# Designing a minibinder against a Lacticaseibacillus Fic family protein

The target was a Fic family protein from Lacticaseibacillus.

Target sequence: MEDKFKLTPEDEQLLFEKNLDGLIYSAGKFENLPTTRLDTKSIIENLAVEGVKPRDVEIILNMKHAFAYVQAVKAQTPASLAEIKRINQLVQGGTASDAGELRRRDVFIPLSGEDYVPAVPDVKEVAEQLNALAKRATSATALAIESMLYLSKHQLFSDGNKRTALIYANLIMYRNNCGIIAIPDTKMHWYLSLLTKYYLTGNRAVERWSYDNAVFGLTAGD

Starting binder: KWRVLLNYFDNDGGTYTLLLRDTDDPSSEVRTIDGVTLEDLEDEEFLSRFSEEERRAIRRLRRR

The two are predicted to dock like this:
């Protein structure tokens, strides 16, 4: 999986800014938010929106803050666990006492016909796995997708894991000027179905699917 | 001079955003045209809003 896009830093920034509402709208579907893309855009612009729950507004604004962090954060070497934790802290916001902290308790992910119970994370094992992903990745886009899938599967936090995974993938994409990752809402059911297979069986079809369906950029008419 | 860009991030099915950036003044606001279909990029009425240079650039978007 090679990089599909190689943008200038200016075009990457433009892409991010022009699609911020779409990125947050897409990630909101992980929480079954009923907000439209237009509602999301209005909330991001600090406009009043009728019929939207305060908790849903908070979720959207927390993601806005996490994407602002992505655009502002300087590279850290070697591991990015600190960045992942910071993104989760922003995503969960001030109402979660353990926001940004690796969970110490089981989480139970109900899937069709069975529960998925990922192991409680160990900080040393997580750091080793993130380093292994970085070493074996063939491109920045591959690293972003594999990091997103790793974080989704391993559920490092008590909440916000899919949102954290997507936003961290976009940190990798932004730093490397290779576009954005977003799950189109019309294809969300397909993504979640493949993600479930990945959780239960280790089937990696979701990796190729994400590359083919969830990577976007700009094209120029020069 | 305007750089013509197509934003392929389509979350609504079938409509995209055309972006025009002034390459001589990158701090200027980007011109944005929402709701553009791929068919619009070859439609003479749509294209009539643009200069000849811009129309050529828009036509090249479809070839990529």
């Amino acid at each position: 999986m090679e990089d599909k896009f190689k943008l200038t830093p200016e075009d990457e920034q433009l892409l991010f800014e022009k699609n911020l509402d779409g990125l947050i709208y897409s990630a909101g579907k992980f929480e079954n938010l009923p907000t439209t893309r237009l509602d999301t855009k209005s909330i991001i612009e600090n406009l009043a929106v009728e019929g939207v729950k305060p908790r849903d507004v908070e979720i959207i604004l927390n993601m806005k803050h996490a994407f602002a962090y992505v655009q502002a954060v300087k590279a850290q070497t070697p591991a990015s666990l600190a960045e992942i934790k910071r993104i989760n802290q922003l995503v969960q916001g001030g109402t979660a006492s353990d926001a940004g902290e690796l969970r110490r308790r089981d989480v139970f992910i109900p899937l069709s016909g069975e529960d998925y119970v990922p192991a409680v994370p160990d900080v040393k094992e997580v750091a080793e796995q993130l380093n292994a992903l970085a070493k074996r990745a063939t491109s920045a886009t591959a690293l972003a997708i594999e990091s997103m899938l790793y974080l989704s599967k391993h559920q490092l936090f008590s909440d916000g894991n899919k949102r954290t995974a997507l936003i961290y993938a976009n940190l990798i994409m932004y730093r490397n000027n290779c576009g954005i990752i977003a799950i189109p809402d019309t294809k969300m059911h397909w993504y979640l179905s493949l993600l479930t297979k990945y959780y239960l069986t280790g089937n990696r079809a979701v990796e190729r699917w994400s590359y083919d369906n969830a990577v976007f950029g700009l094209t120029a008419g020069d | 001079k305007w750089r013509v860009l197509l934003n392929y991030f389509d979350n609504d099915g079938g409509t995209y955003t055309l972006l025009l950036r002034d390459t001589d003044d990158p701090s200027s606001e980007v011109r944005t045209i929402d709701g553009v279909t791929l068919e619009d990029l070859e439609d003479e009425e749509f294209l009539s809003r643009f200069s000849e240079e811009e129309r050529r650039a828009i036509r090249r978007l479809r070839r990529r």

All structures and binding outcomes here were predicted by computation, and none was measured.

## p.Asn7Asp + p.Leu61Asp

The binder's Asn7, in strand 1, hydrogen-bonded to target Asn19 and rested against Leu218. Its Leu61, in helix 3, packed against target Thr219, Ala220 and Gly221.

In this binder, the pair was predicted to reduce binding sharply. No reliable pose emerged, and the starting design remained the baseline. Burying a charge in place of Leu61 was a plausible cause, although the changes were not separated.

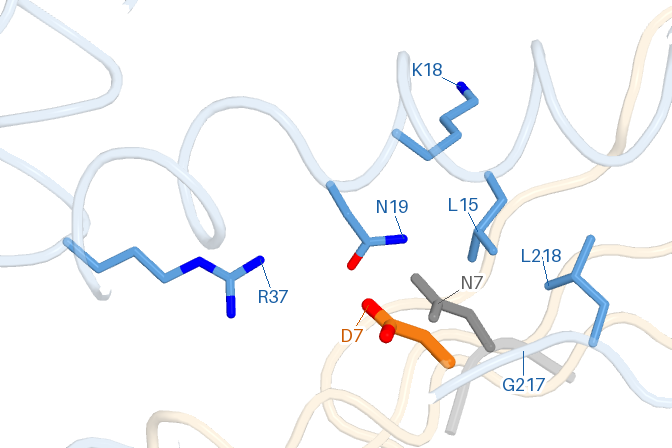
Close-up of p.Asn7Asp near target Asn19 and Leu218, with the old side chain gray, the new one orange and target residues blue. These views use one predicted model apiece and draw its polar contacts as dashes; the text counts only contacts that most of the models share.

## p.Tyr8Thr

Binder Tyr8, in the loop after strand 1, leaned on target Thr219.

With threonine in place, the target was modelled as better engaged, and this mutant became the baseline. Thr8 paired backbone to backbone with target Gly217 and formed another hydrogen bond to that glycine's main chain. A small, β-branched residue likely helped extend the strand pairing.

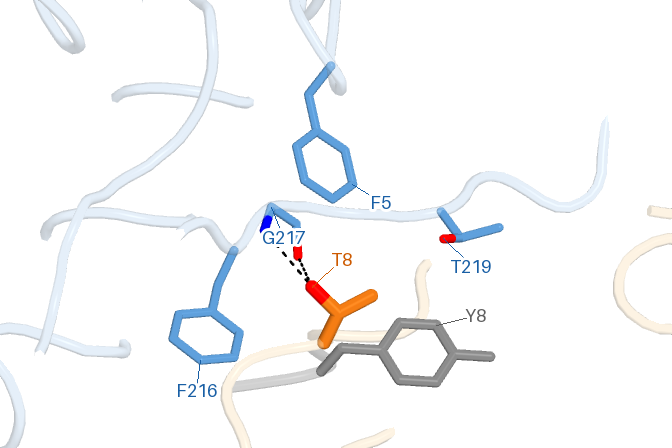
Close-up of p.Tyr8Thr with target Phe5, Gly217 and Thr219.

## p.Asn11Gln

The binder's loop residue Asn11 had no consistent target contact in the baseline.

Glutamine probably made no difference to predicted binding and was not kept. It reached target Tyr25, while binder Arg64 gained a hydrogen bond to Ala220's backbone and binder Val30 lost touch with Leu14. These shifts may have offset one another.

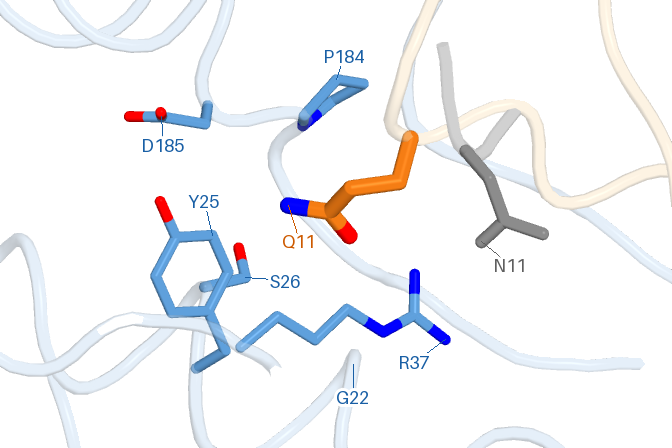
Close-up of p.Asn11Gln with target Tyr25 and Arg37.

## p.Asn11Thr

The same unengaged asparagine was next replaced by threonine.

This change did not appreciably alter computed binding, so Asn11 stayed. Thr11 touched target Arg37, but two substitutions had now added contacts without benefit, suggesting a peripheral position.

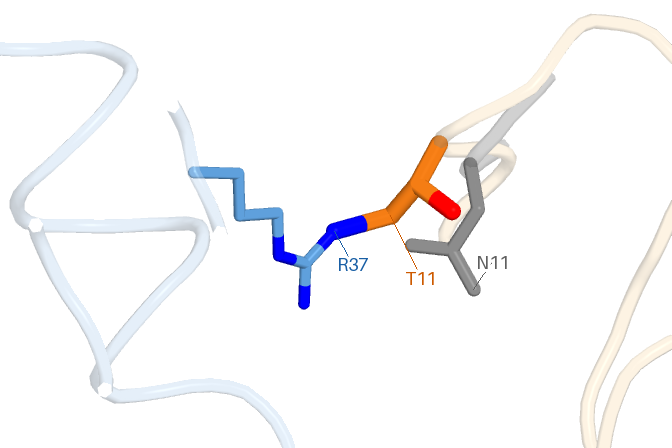
Close-up of p.Asn11Thr with target Arg37.

## p.Leu61Gln

Binder Leu61, which covered target Thr219 through Gly221, was now changed alone.

With glutamine there, predicted engagement was worse than the baseline's, and leucine was retained. Gln61 still packed against Ala220 and Gly221 and hydrogen-bonded to the backbones of Thr219 and Gly221. Those bonds apparently did not repay the cost of burying a polar amide, consistent with the earlier Asp61 mutant.

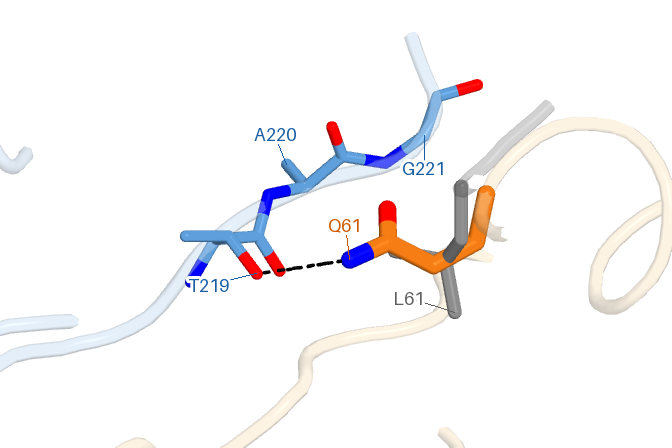
Close-up of p.Leu61Gln with target Thr219, Ala220 and Gly221.

## p.Arg64Ser

Arg64, the binder's last residue, lay against target Thr219.

Serine probably left modelled binding unchanged and was not adopted. It only grazed target Ala220, while binder Thr8 picked up target Phe5. The long terminal side chain seemed dispensable.

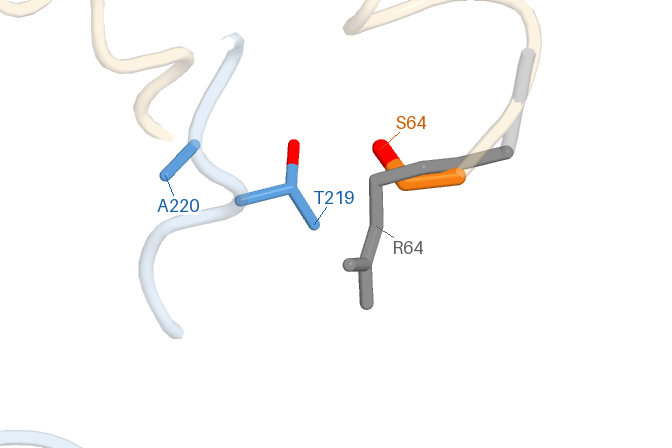
Close-up of p.Arg64Ser with target Thr219 and Ala220.

## p.Asn7Asp + p.Leu19Tyr

Binder Asn7 contacted target Asn19 and Leu218. Binder Leu19, in strand 2, packed against the target's helical residues Leu14 and Lys18.

In this binder, the combination boosted predicted binding, and both changes entered the baseline. Asp7 preserved asparagine's contacts, while Tyr19 kept leucine's and also reached target Leu218. The larger ring may have bridged the target's helix and strand, though neither change was isolated. Aspartate's acceptance here cast further suspicion on Asp61 in the first mutant.

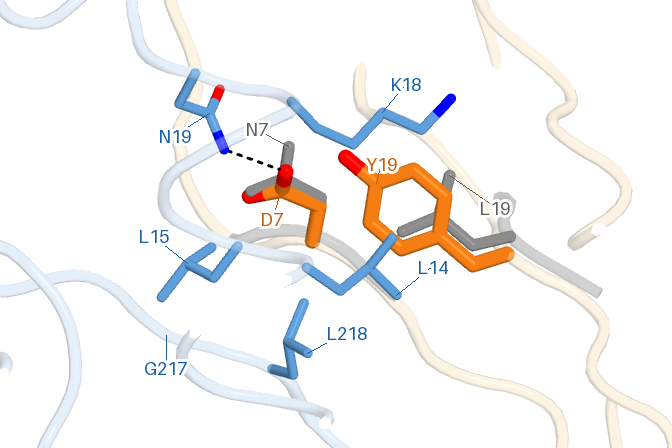
Close-up of p.Asn7Asp + p.Leu19Tyr with target Leu14, Lys18, Asn19 and Leu218.

## p.Val4Ile + p.Ala57Met

Binder Val4, in strand 1, shared a backbone hydrogen bond with target Gly221, which binder Ala57 in helix 3 scarcely reached.

With both changes in place, the target was predicted to be engaged about as well as before, and neither was kept. Ile4 maintained the bond and Met57 packed against Gly221. Extra bulk around this glycine seemed to offer little.

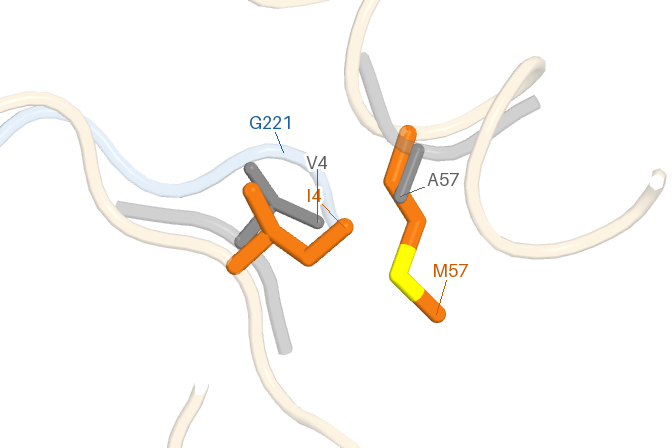
Close-up of p.Val4Ile + p.Ala57Met with target Gly221.

## p.Asp7Glu + p.Arg21Glu

Binder Asp7 hydrogen-bonded to target Asn19 and touched Leu218. Binder Arg21, in strand 2, formed a salt bridge with target Asp11.

The pair probably impaired binding severely, according to the prediction, and was dropped. No trustworthy pose was found. Glu21 would have put negative charge near target Glu10 and Asp11, making repulsion a reasonable explanation, but the longer Glu7 might also have fitted poorly.

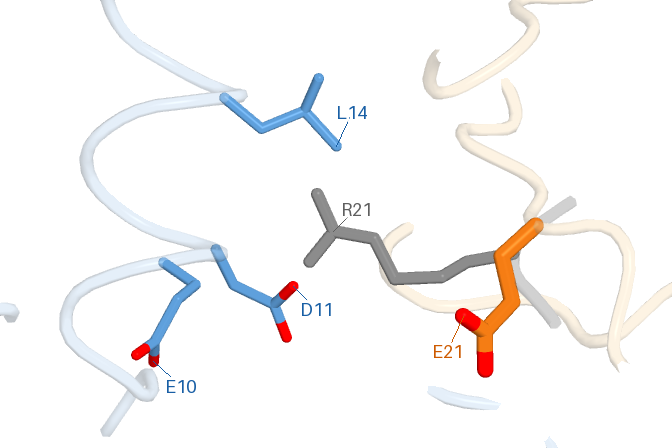
Close-up of p.Arg21Glu, laid onto the baseline's pose, with target Glu10, Asp11 and Leu14.

## p.Glu42Ser + p.Arg64Gln

Neither the binder's Glu42, in helix 1, nor its terminal Arg64 held a steady target contact in this baseline.

Together, the changes did not noticeably alter expected binding, and the baseline stood. Ser42 made no lasting contact, whereas Gln64 touched target Thr219 and hydrogen-bonded to Ala220's backbone. Again, the terminus appeared to matter little.

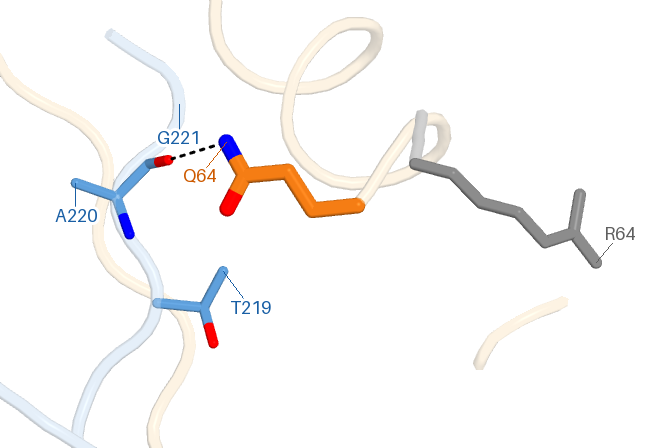
Close-up of p.Arg64Gln with target Thr219, Ala220 and Gly221.

## p.Lys1Arg

Lys1, at the binder's N-terminus, had no persistent partner on the target.

With arginine in place, modelled engagement matched the baseline's, so lysine stayed. Arg1 found no partner either, and exchanging one free positive side chain for another presumably changed little.

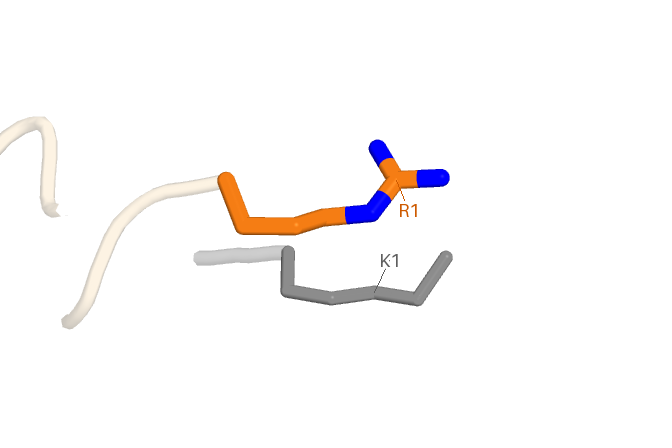
Close-up of p.Lys1Arg, with no target residue near enough to draw.

## p.Val4Ala

Binder Val4, with its backbone hydrogen bond to target Gly221, was shortened to alanine.

This probably improved binding, by the prediction, and was carried forward. Ala4 lost that bond and only brushed target Thr219, Ala220 and Gly221, while binder Phe9 gained contact with target Arg37. The binder may have settled differently, but the local contacts did not explain the gain.

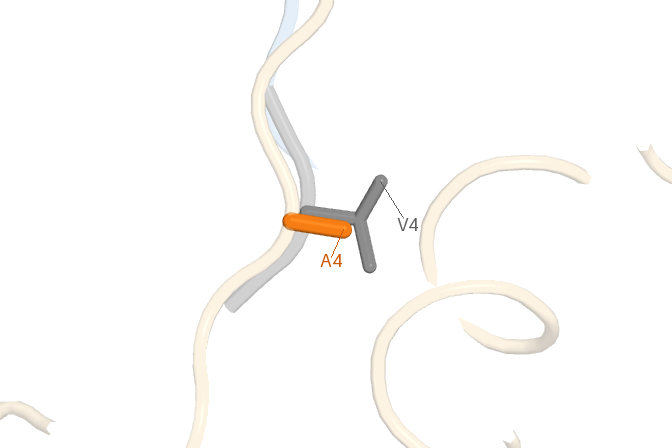
Close-up of p.Val4Ala, with no target residue near enough to draw.

## p.Thr8Tyr

Binder Thr8 touched target Phe5 and hydrogen-bonded to Gly217's backbone. This change restored the original tyrosine.

In this binder, the reversion reduced predicted binding, so threonine remained. Tyr8 barely met Phe5 and Gly217. Binder Asp10 gained a salt bridge to target Arg37, but binder Phe9 lost that arginine, and binder Asp12 lost its bonds to target Thr186 and Lys187. Threonine likely helped position the whole loop.

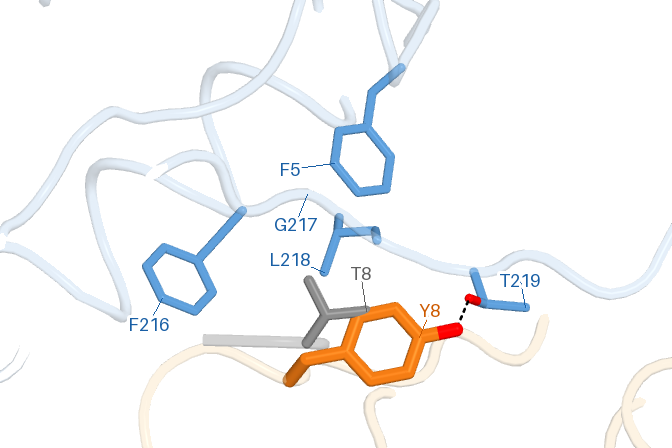
Close-up of p.Thr8Tyr with target Phe5, Gly217 and Thr219.

## p.Phe9Leu

The binder's loop residue Phe9 nestled among target Asn19, Gly22, Arg37, Ile180, Ala182 and Phe216.

With leucine substituted, computed engagement was worse than the baseline's, and phenylalanine was kept. Leu9 reached only Asn19 and Phe216. Though hydrophobic, it was apparently too small to fill this pocket.

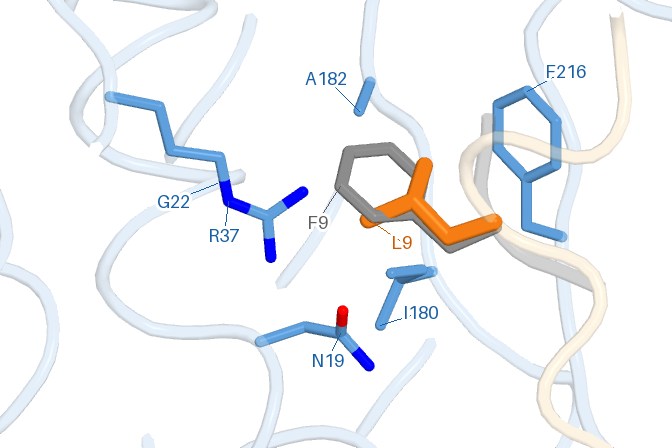
Close-up of p.Phe9Leu with target Asn19, Gly22, Arg37, Ile180, Ala182 and Phe216.

## p.Lys1Arg

Binder Lys1, still without a steady contact, was changed to arginine in the Ala4 baseline.

The change probably made no difference to predicted binding and was left out. Arg1 formed a salt bridge with target Asp222, but binder Asp12 lost target Lys187, and binder Leu61 lost Thr219 and Gly221. The gain and losses may have cancelled.

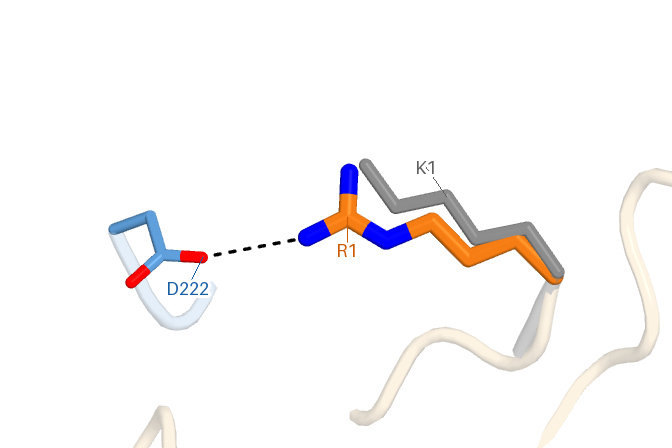
Close-up of p.Lys1Arg with target Asp222.

## What this target wanted from a binder

The best design carried p.Val4Ala + p.Asn7Asp + p.Tyr8Thr + p.Leu19Tyr. It had a confidently modelled interface and was predicted to bind far better than the start.

Final binder: KWRALLDTFDNDGGTYTLYLRDTDDPSSEVRTIDGVTLEDLEDEEFLSRFSEEERRAIRRLRRR

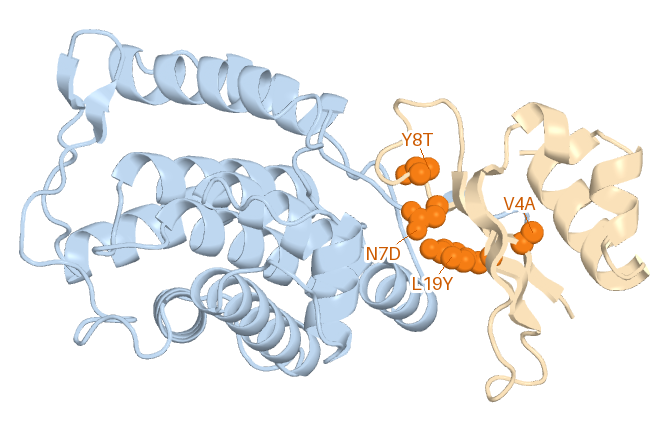
The final complex, with the target pale blue, the binder pale orange and side chains differing from the start as orange spheres.

The predictions favored backbone pairing, with binder Leu6 bonded to target Thr219 and binder Thr8 to Gly217. Threonine suited position 8 better than tyrosine, and alanine suited position 4 better than valine, for less clear reasons.

They also favored an aromatic ring at binder position 9 to fill the pocket by target Ile180, Ala182 and Phe216, and hydrophobic Leu61 over Thr219 through Gly221. Binder Tyr19, spanning target Leu14, Lys18 and Leu218, was favored jointly with Asp7, whose short polar side chain bonded to target Asn19.

In the final model, binder Arg3 and Arg21 paired with target Asp11, Arg3 also with Asp222, and binder Asp12 with target Lys187. Only Arg21 among these was changed, and never alone.

The predictions argued against shrinking Phe9, making position 61 polar, or placing glutamate at both 7 and 21. New contacts from binder positions 1, 11, 57 and 64 brought no predicted advantage.